# A helical minibinder against an XRE family transcriptional regulator

The starting design was a 78-residue, three-helix minibinder that lay against an XRE family transcriptional regulator from Eubacteriales.

Target sequence: MELRNPIEKQPDDPEKKGNNGMTEKVSTQELWGKLFKANAVEDYLDAAGDCQLPEFTEYIKALCSEKGENAENVIRRGNIESSYGHRLFKGTRKPSRDTVLKLAFGLEMDSDGAQQLLKVARVTALHPRVKRDAVIAYCLYHHKSFTEVQQLLYDNNLPTIGEKT

Starting binder sequence: SEEEAKELVKKINKEIEDLVKNKSKMNEHEMLERLVYILDLIMEEGAKLLTKVQFKMALMRFQTALDKVKAEIERRRQ

Modelled complex:
């Protein structure tokens, strides 16, 4: 109910009066307004040619830097061939969808992280109504290893990740 | 500096993580206040300190958190 009320009906919100005591009350509607305006700024930046998504190579390097990981560990955990894996981190190769999925497991991502990785790589997202994708998303959600997702796919007669197709 | 950027990234990520983890215990106003705080942190300090890649990553993570808060609010209306 309060979610639909005009913000002016909330000048007596106790939370604002308790917040270090001295600030003007910021209404729920004003907060939504600020969040909406932020989306408009992103649209403006896109129109100016400054894509809001990072480049894939810079993205995976930044993820490794944040985690204190080196690329070799990610490549190994994702069962990516060493030479090819290092070229992915140098930006000399565009990854296939299955390679991006291997990287998601190598980076030990959950399903949300993997969807963002796929988005940055500009490949098809995991779709819950595709059985293979659902198994993969389940494994990411439950923090399964690359070995475990491969076994589960195999046991369900689904193409494993990175099988030569 | 690079060190200041790393600390800011950690702060932004922690704020996002805490919001997403605790959203079920917060009313709508509290969730939105937290989102606006995080957004202001990114747009004000982030614009000065973060690399271009770090800034884009922070905005991506913020958008995911915003989507989760919207989903939480919508779920409560049911």

The binder's second helix covered a hydrophobic patch formed by target Leu31, Trp32 and Leu35. Its third helix set Met57 and Met60 against the surface around target Tyr59, with salt bridges to target Asp50, Glu66 and Asp112 nearby. The first helix touched target Glu66 through Val9. Every structure here, and every gain, loss or lack of change in binding, was a computational estimate and not a measurement.

## The helical faces and their margins

The first candidate combined L35Y and F62Y and was predicted to weaken binding greatly. Binder Leu35 and Phe62 had both rested on target Leu35. The new Tyr35 kept that contact, but Tyr62 lay against target Glu42, and the binder shifted. Larger, more polar rings may have fitted this hydrophobic spot poorly, though neither edit was tested alone.

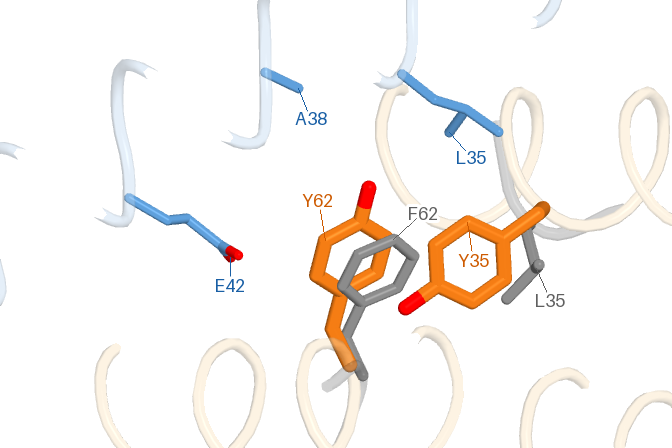
F62Y and L35Y near target Leu35, Ala38 and Glu42, with old side chains in gray, new ones in orange and target residues in blue. These views use one predicted model apiece and draw its polar contacts as dashes; the discussion ignores those that don't recur across predictions.

M57D with L66F also weakened predicted binding sharply. Binder Met57 had nestled against target Tyr59, Ala62 and Leu63, while binder Leu66 had grazed target Trp32 and Leu35. The candidate could not be placed reliably on the target. Burying a short, charged aspartate on a nonpolar surface was a plausible cause, but the bulkier phenylalanine may have contributed.

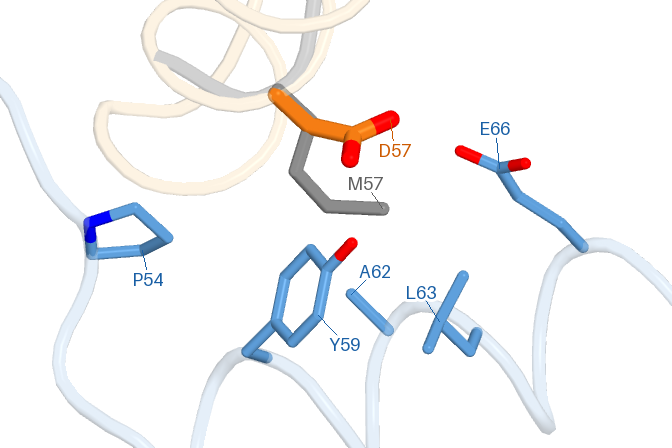
M57D, laid onto the earlier design's pose, beside target Tyr59, Ala62 and Leu63.

N13S and N27H together were predicted to weaken binding. Binder Asn13 had only brushed target Glu66, and serine lost that touch. Loop position 27 made no lasting target contact with either side chain, so the contacts offered little explanation.

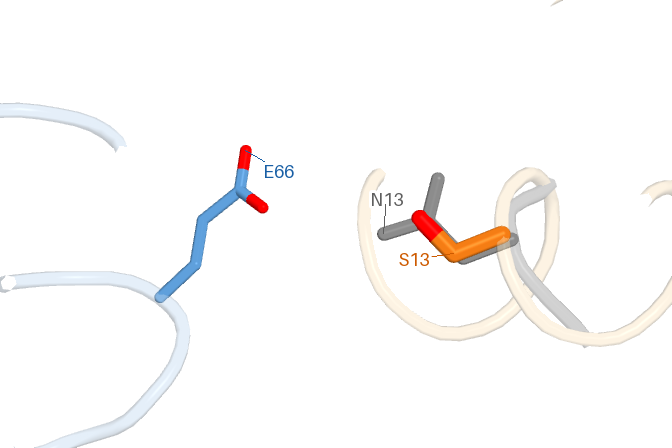
N13S beside target Glu66.

The pair E45K and L59Y left predicted binding essentially unchanged. Binder position 45 stayed clear of the target. At binder position 59, tyrosine leaned on target Glu42, which leucine had scarcely reached, but the fuller contact brought no evident net benefit.

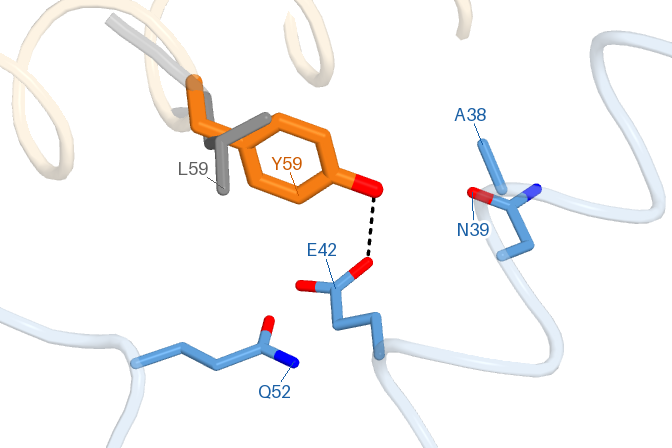
L59Y with target Ala38, Asn39, Glu42 and Gln52.

E33R with M43Q was likewise predicted to be neutral, leaving the starting sequence as the best design so far. Binder Glu33 had lain against target Leu31, whereas arginine only skimmed it, and the new Gln43 just reached target Ala38. The binder shifted and seemed to tolerate the charge reversal.

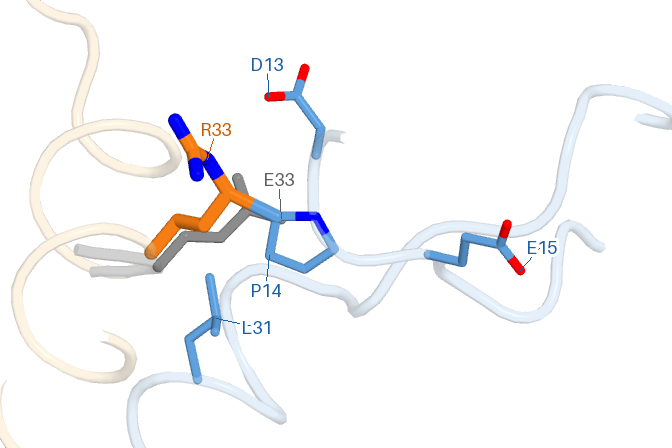
E33R near target Asp13, Pro14, Glu15 and Leu31.

## The third helix, from target Pro54 to Glu42

A candidate carrying K23L and V53I was predicted to strengthen binding and became the best design so far. Binder Val53 had touched target Glu58, and isoleucine, one carbon larger, also reached target Pro54 and Ala62. Binder Lys56 lost its hydrogen bond to the backbone of target Cys51. The wider nonpolar contact may have helped, although an indirect effect of Leu23, which had no steady target contact, could not be excluded.

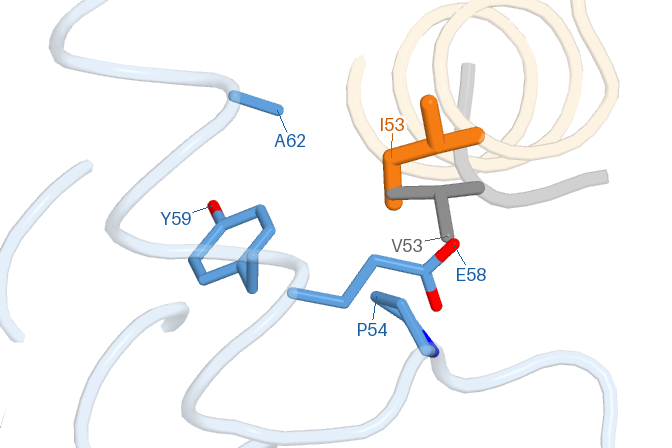
V53I among target Pro54, Glu58, Tyr59 and Ala62.

Adding L59K and L66Q to that design weakened predicted binding, and the pair was dropped. Binder Leu59 had lacked a stable partner, and lysine only grazed target Asp50. Glutamine at binder position 66 brushed target Leu35 much as leucine had. The binder moved and its Thr64 settled against target Asp112, but these contacts did not clearly explain the loss.

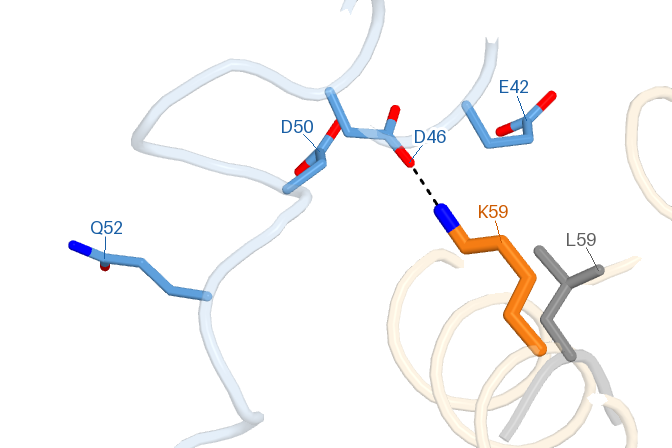
L59K near target Glu42, Asp46, Asp50 and Gln52.

Pairing L59K with M60L was predicted to strengthen binding, and both edits were carried forward. This time binder Lys59 lay along target Glu42, formed a salt bridge with it and hydrogen-bonded to target Gln52. Binder Leu60 kept methionine's contacts with target Tyr59 and Gln116 but gave up Pro54. Elsewhere, binder Lys56 gained contact with target Gln52 and binder Thr64 with target Asp112, while binder Ile53 left target Ala62. Charge pairing, the more compact leucine or both could have produced the gain.

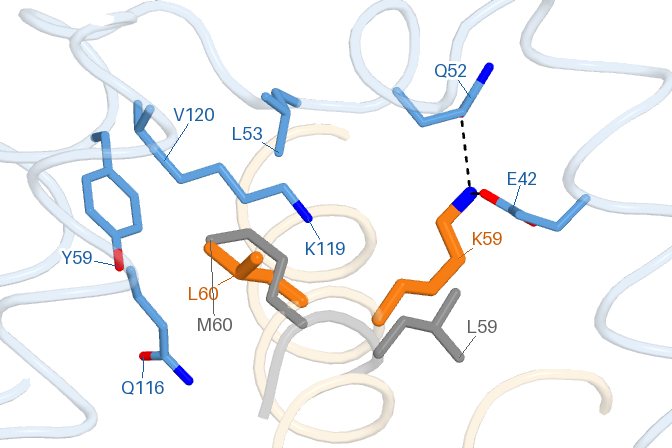
M60L and L59K with target Glu42, Gln52, Tyr59 and Gln116.

With I53K and L66S, predicted binding became far weaker. Binder Ile53 had sat against target Pro54 and Glu58, and binder Leu66 had lightly touched target Leu35 and Asn39. No dependable bound arrangement emerged, so new contacts could not be read. Losing two hydrophobic side chains might have disturbed either the interface or the binder's own packing.

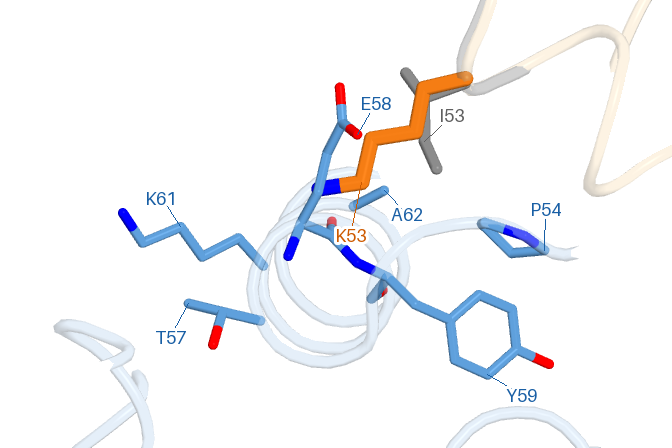
I53K, superimposed on the earlier design's pose, near target Pro54, Glu58 and Lys61.

I53V with K59F made no appreciable difference to predicted binding and was not kept. Valine retained target Glu58 but lost Pro54, and phenylalanine rested on target Glu42 without lysine's polar bonds. Meanwhile binder Phe62 met target Leu35, and binder Gln63 hydrogen-bonded to target Glu42. These gains may have compensated, which suggested that neither Ile53 nor Lys59 was indispensable to the binder.

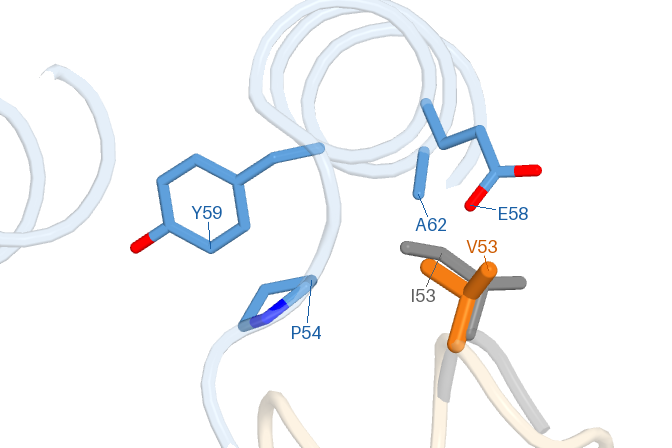
I53V beside target Pro54, Glu58, Tyr59 and Ala62.

## The first two helices and the patch around target Trp32

L35N and L41W were predicted to weaken binding severely. Asparagine at binder position 35 still touched target Leu35, position 41 remained off the interface, and binder Thr64 lost its packing against target Asp112. A polar amide was probably a poor partner for the target's leucine, although the large tryptophan could also have strained the binder's fold.

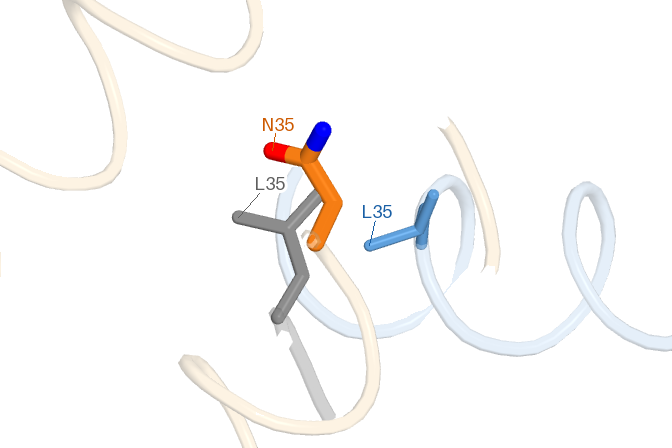
The binder edit L35N beside target Leu35.

For V9Y with E44Q, the prediction was again much weaker binding. Tyrosine preserved valine's contact with target Glu66 and added a hydrogen bond to it, while binder position 44 had no steady partner before or after. The binder shifted, and its Thr64 came away from target Asp112. The ring may have been too large for the original arrangement, whatever the hydrogen bond offered.

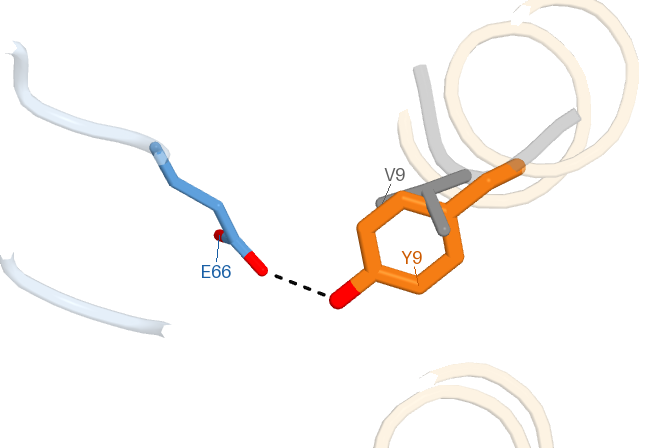
V9Y next to target Glu66.

The candidate with N27Q and L32M showed a large predicted weakening of binding. Binder Leu32 had contacted target Leu31 and Trp32, whereas methionine contacted Trp32 and Leu35; the loop residue stayed uninvolved. In the altered pose, binder Glu28 lost target Thr28 and Trp32, and binder His29 lost target Ser27. New contacts from binder Met43 to target Tyr44 and from binder Lys59 to target Leu45 did not make up the difference. Branched leucine may have held this end of the helix in register.

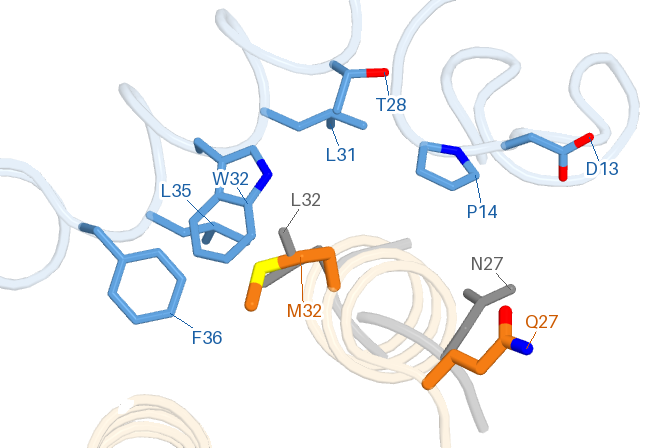
L32M and N27Q with target Thr28, Leu31, Trp32 and Leu35.

Shortening two acidic side chains, through E28D and E33D, left predicted binding about the same. Binder Asp28 lost glutamate's contact with target Thr28 and its hydrogen bond to target Trp32, while binder Asp33 still grazed target Leu31. Binder His29 traded its hydrogen bond to target Thr28 for packing, and a salt bridge from binder Asp40 to target Lys34 disappeared. Those polar links apparently added little, perhaps because water competed for them.

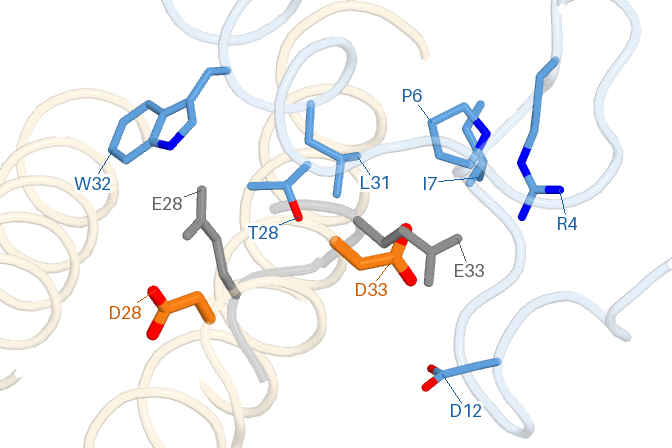
E33D and E28D near target Ile7, Thr28, Leu31 and Trp32.

V36E together with L66M was predicted to weaken binding, so the best design so far again stayed in place. Binder Val36 had spanned target Leu31, Lys34 and Leu35, but glutamate retained only Leu31. As the binder moved, its Met66 and Lys70 reached target Phe36, while its His29 left target Leu31 and its Leu39 left target Ala38. A carboxylate probably suited this largely nonpolar site poorly, and it formed no salt bridge with target Lys34.

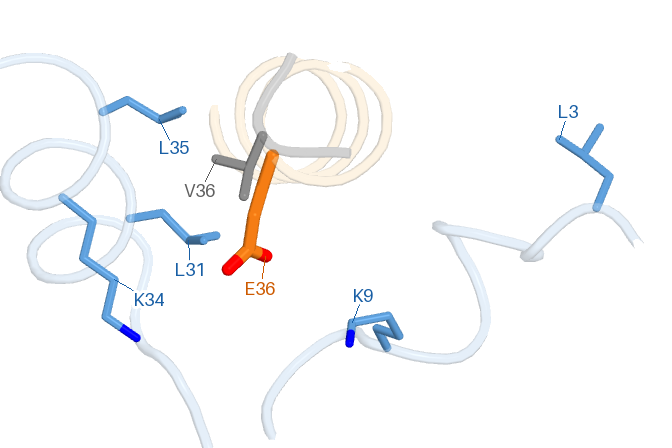
V36E among target Leu31, Lys34 and Leu35.

## The third helix beside target Asn39 and Gln116

L66Q with R76Q was predicted to strengthen binding, and this candidate became the best design so far. Binder Leu66 had only skimmed target Leu35 and Asn39, whereas glutamine hydrogen-bonded to Asn39, a natural pairing of amides. Binder Lys56 regained its bond to the backbone of target Cys51, and position 76 remained out of contact. L66Q had earlier appeared in a candidate with weaker predicted binding and no Asn39 bond, so any benefit probably depended on the surrounding sequence and pose.

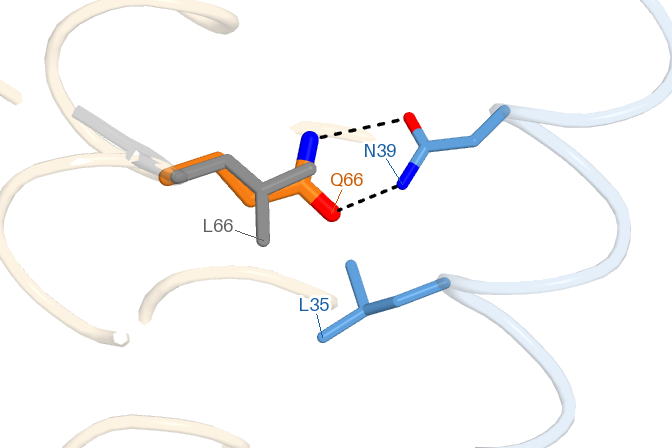
L66Q beside target Leu35 and Asn39.

K56M and L60K brought a steep fall in predicted binding. Binder Lys56 had bonded to the backbone of target Cys51 and lain against Gln52 and Pro54, while binder Leu60 had contacted target Tyr59 and Gln116. The candidate yielded no trustworthy pose. Methionine could not donate lysine's hydrogen bond, and a charge at position 60 was probably costly to bury; either could have been responsible.

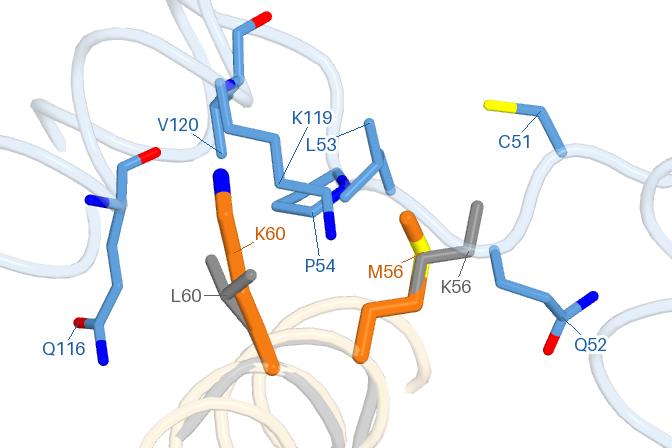
K56M and L60K, laid onto the earlier design's pose, with target Cys51, Gln52, Pro54 and Gln116.

L60M with Q76D was predicted to weaken binding and was set aside. Methionine kept leucine's partners, added target Leu53, Pro54 and Val120, and made a backbone hydrogen bond to target Gln116. Binder Lys68 lost its packing against target Asp112, and binder Asp76 made no steady contact. The richer contacts at position 60 did not explain the result, which may have reflected methionine's flexibility or aspartate's poor fit in a helix.

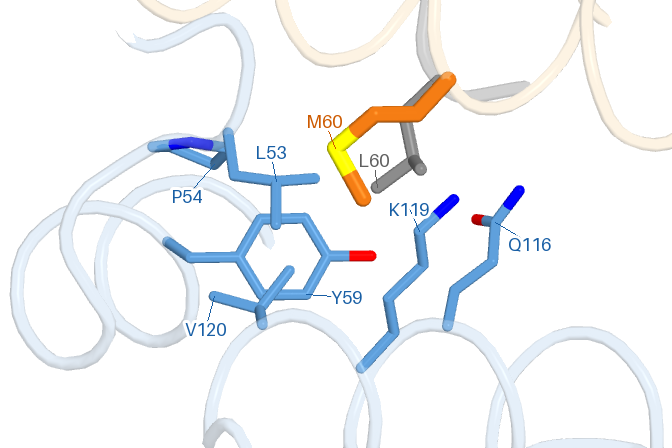
L60M among target Leu53, Pro54, Tyr59, Gln116 and Val120.

## The interface as a whole

The best design overall carried K23L, V53I, L59K, M60L, L66Q and R76Q. It was predicted to bind far more strongly than the starting design, and its interface was modelled with confidence.

Final binder sequence: SEEEAKELVKKINKEIEDLVKNLSKMNEHEMLERLVYILDLIMEEGAKLLTKIQFKMAKLRFQTAQDKVKAEIERQRQ

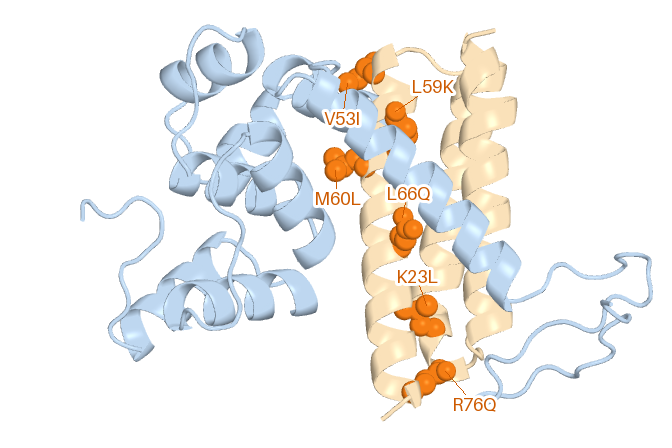
The final complex, with the target in pale blue, the binder in pale orange and side chains that differ from the start as orange spheres.

The predictions favored a binder that covered two hydrophobic areas. Binder Leu32, Leu35 and Val36 supplied modest, branched side chains for the patch of target Leu31, Trp32 and Leu35. Binder Met57, Leu60 and isoleucine or valine at position 53 supplied nonpolar packing around target Glu58 and Tyr59, with the small binder Val9 beside target Glu66.

Around these areas, the favored design placed polar groups within reach of partners: binder Lys56 at the backbone of target Cys51, binder Lys59 at target Glu42 and Gln52, and binder Gln66 at target Asn39. Aromatic residues were also tolerated at binder position 59, as were shorter acids at 28 and 33. The salt bridges from binder Arg61 to target Glu66 and from binder Lys68 to target Asp112 persisted but were never tested directly.

The predictions disfavored candidates with a charge at binder position 36, 53, 57 or 60, tyrosine at 9, methionine at 32, or asparagine or tyrosine at 35. Because the edits came in pairs, each of these preferences remained an inference. Overall, the predictions favored preserving the nonpolar fit over simply adding contacts.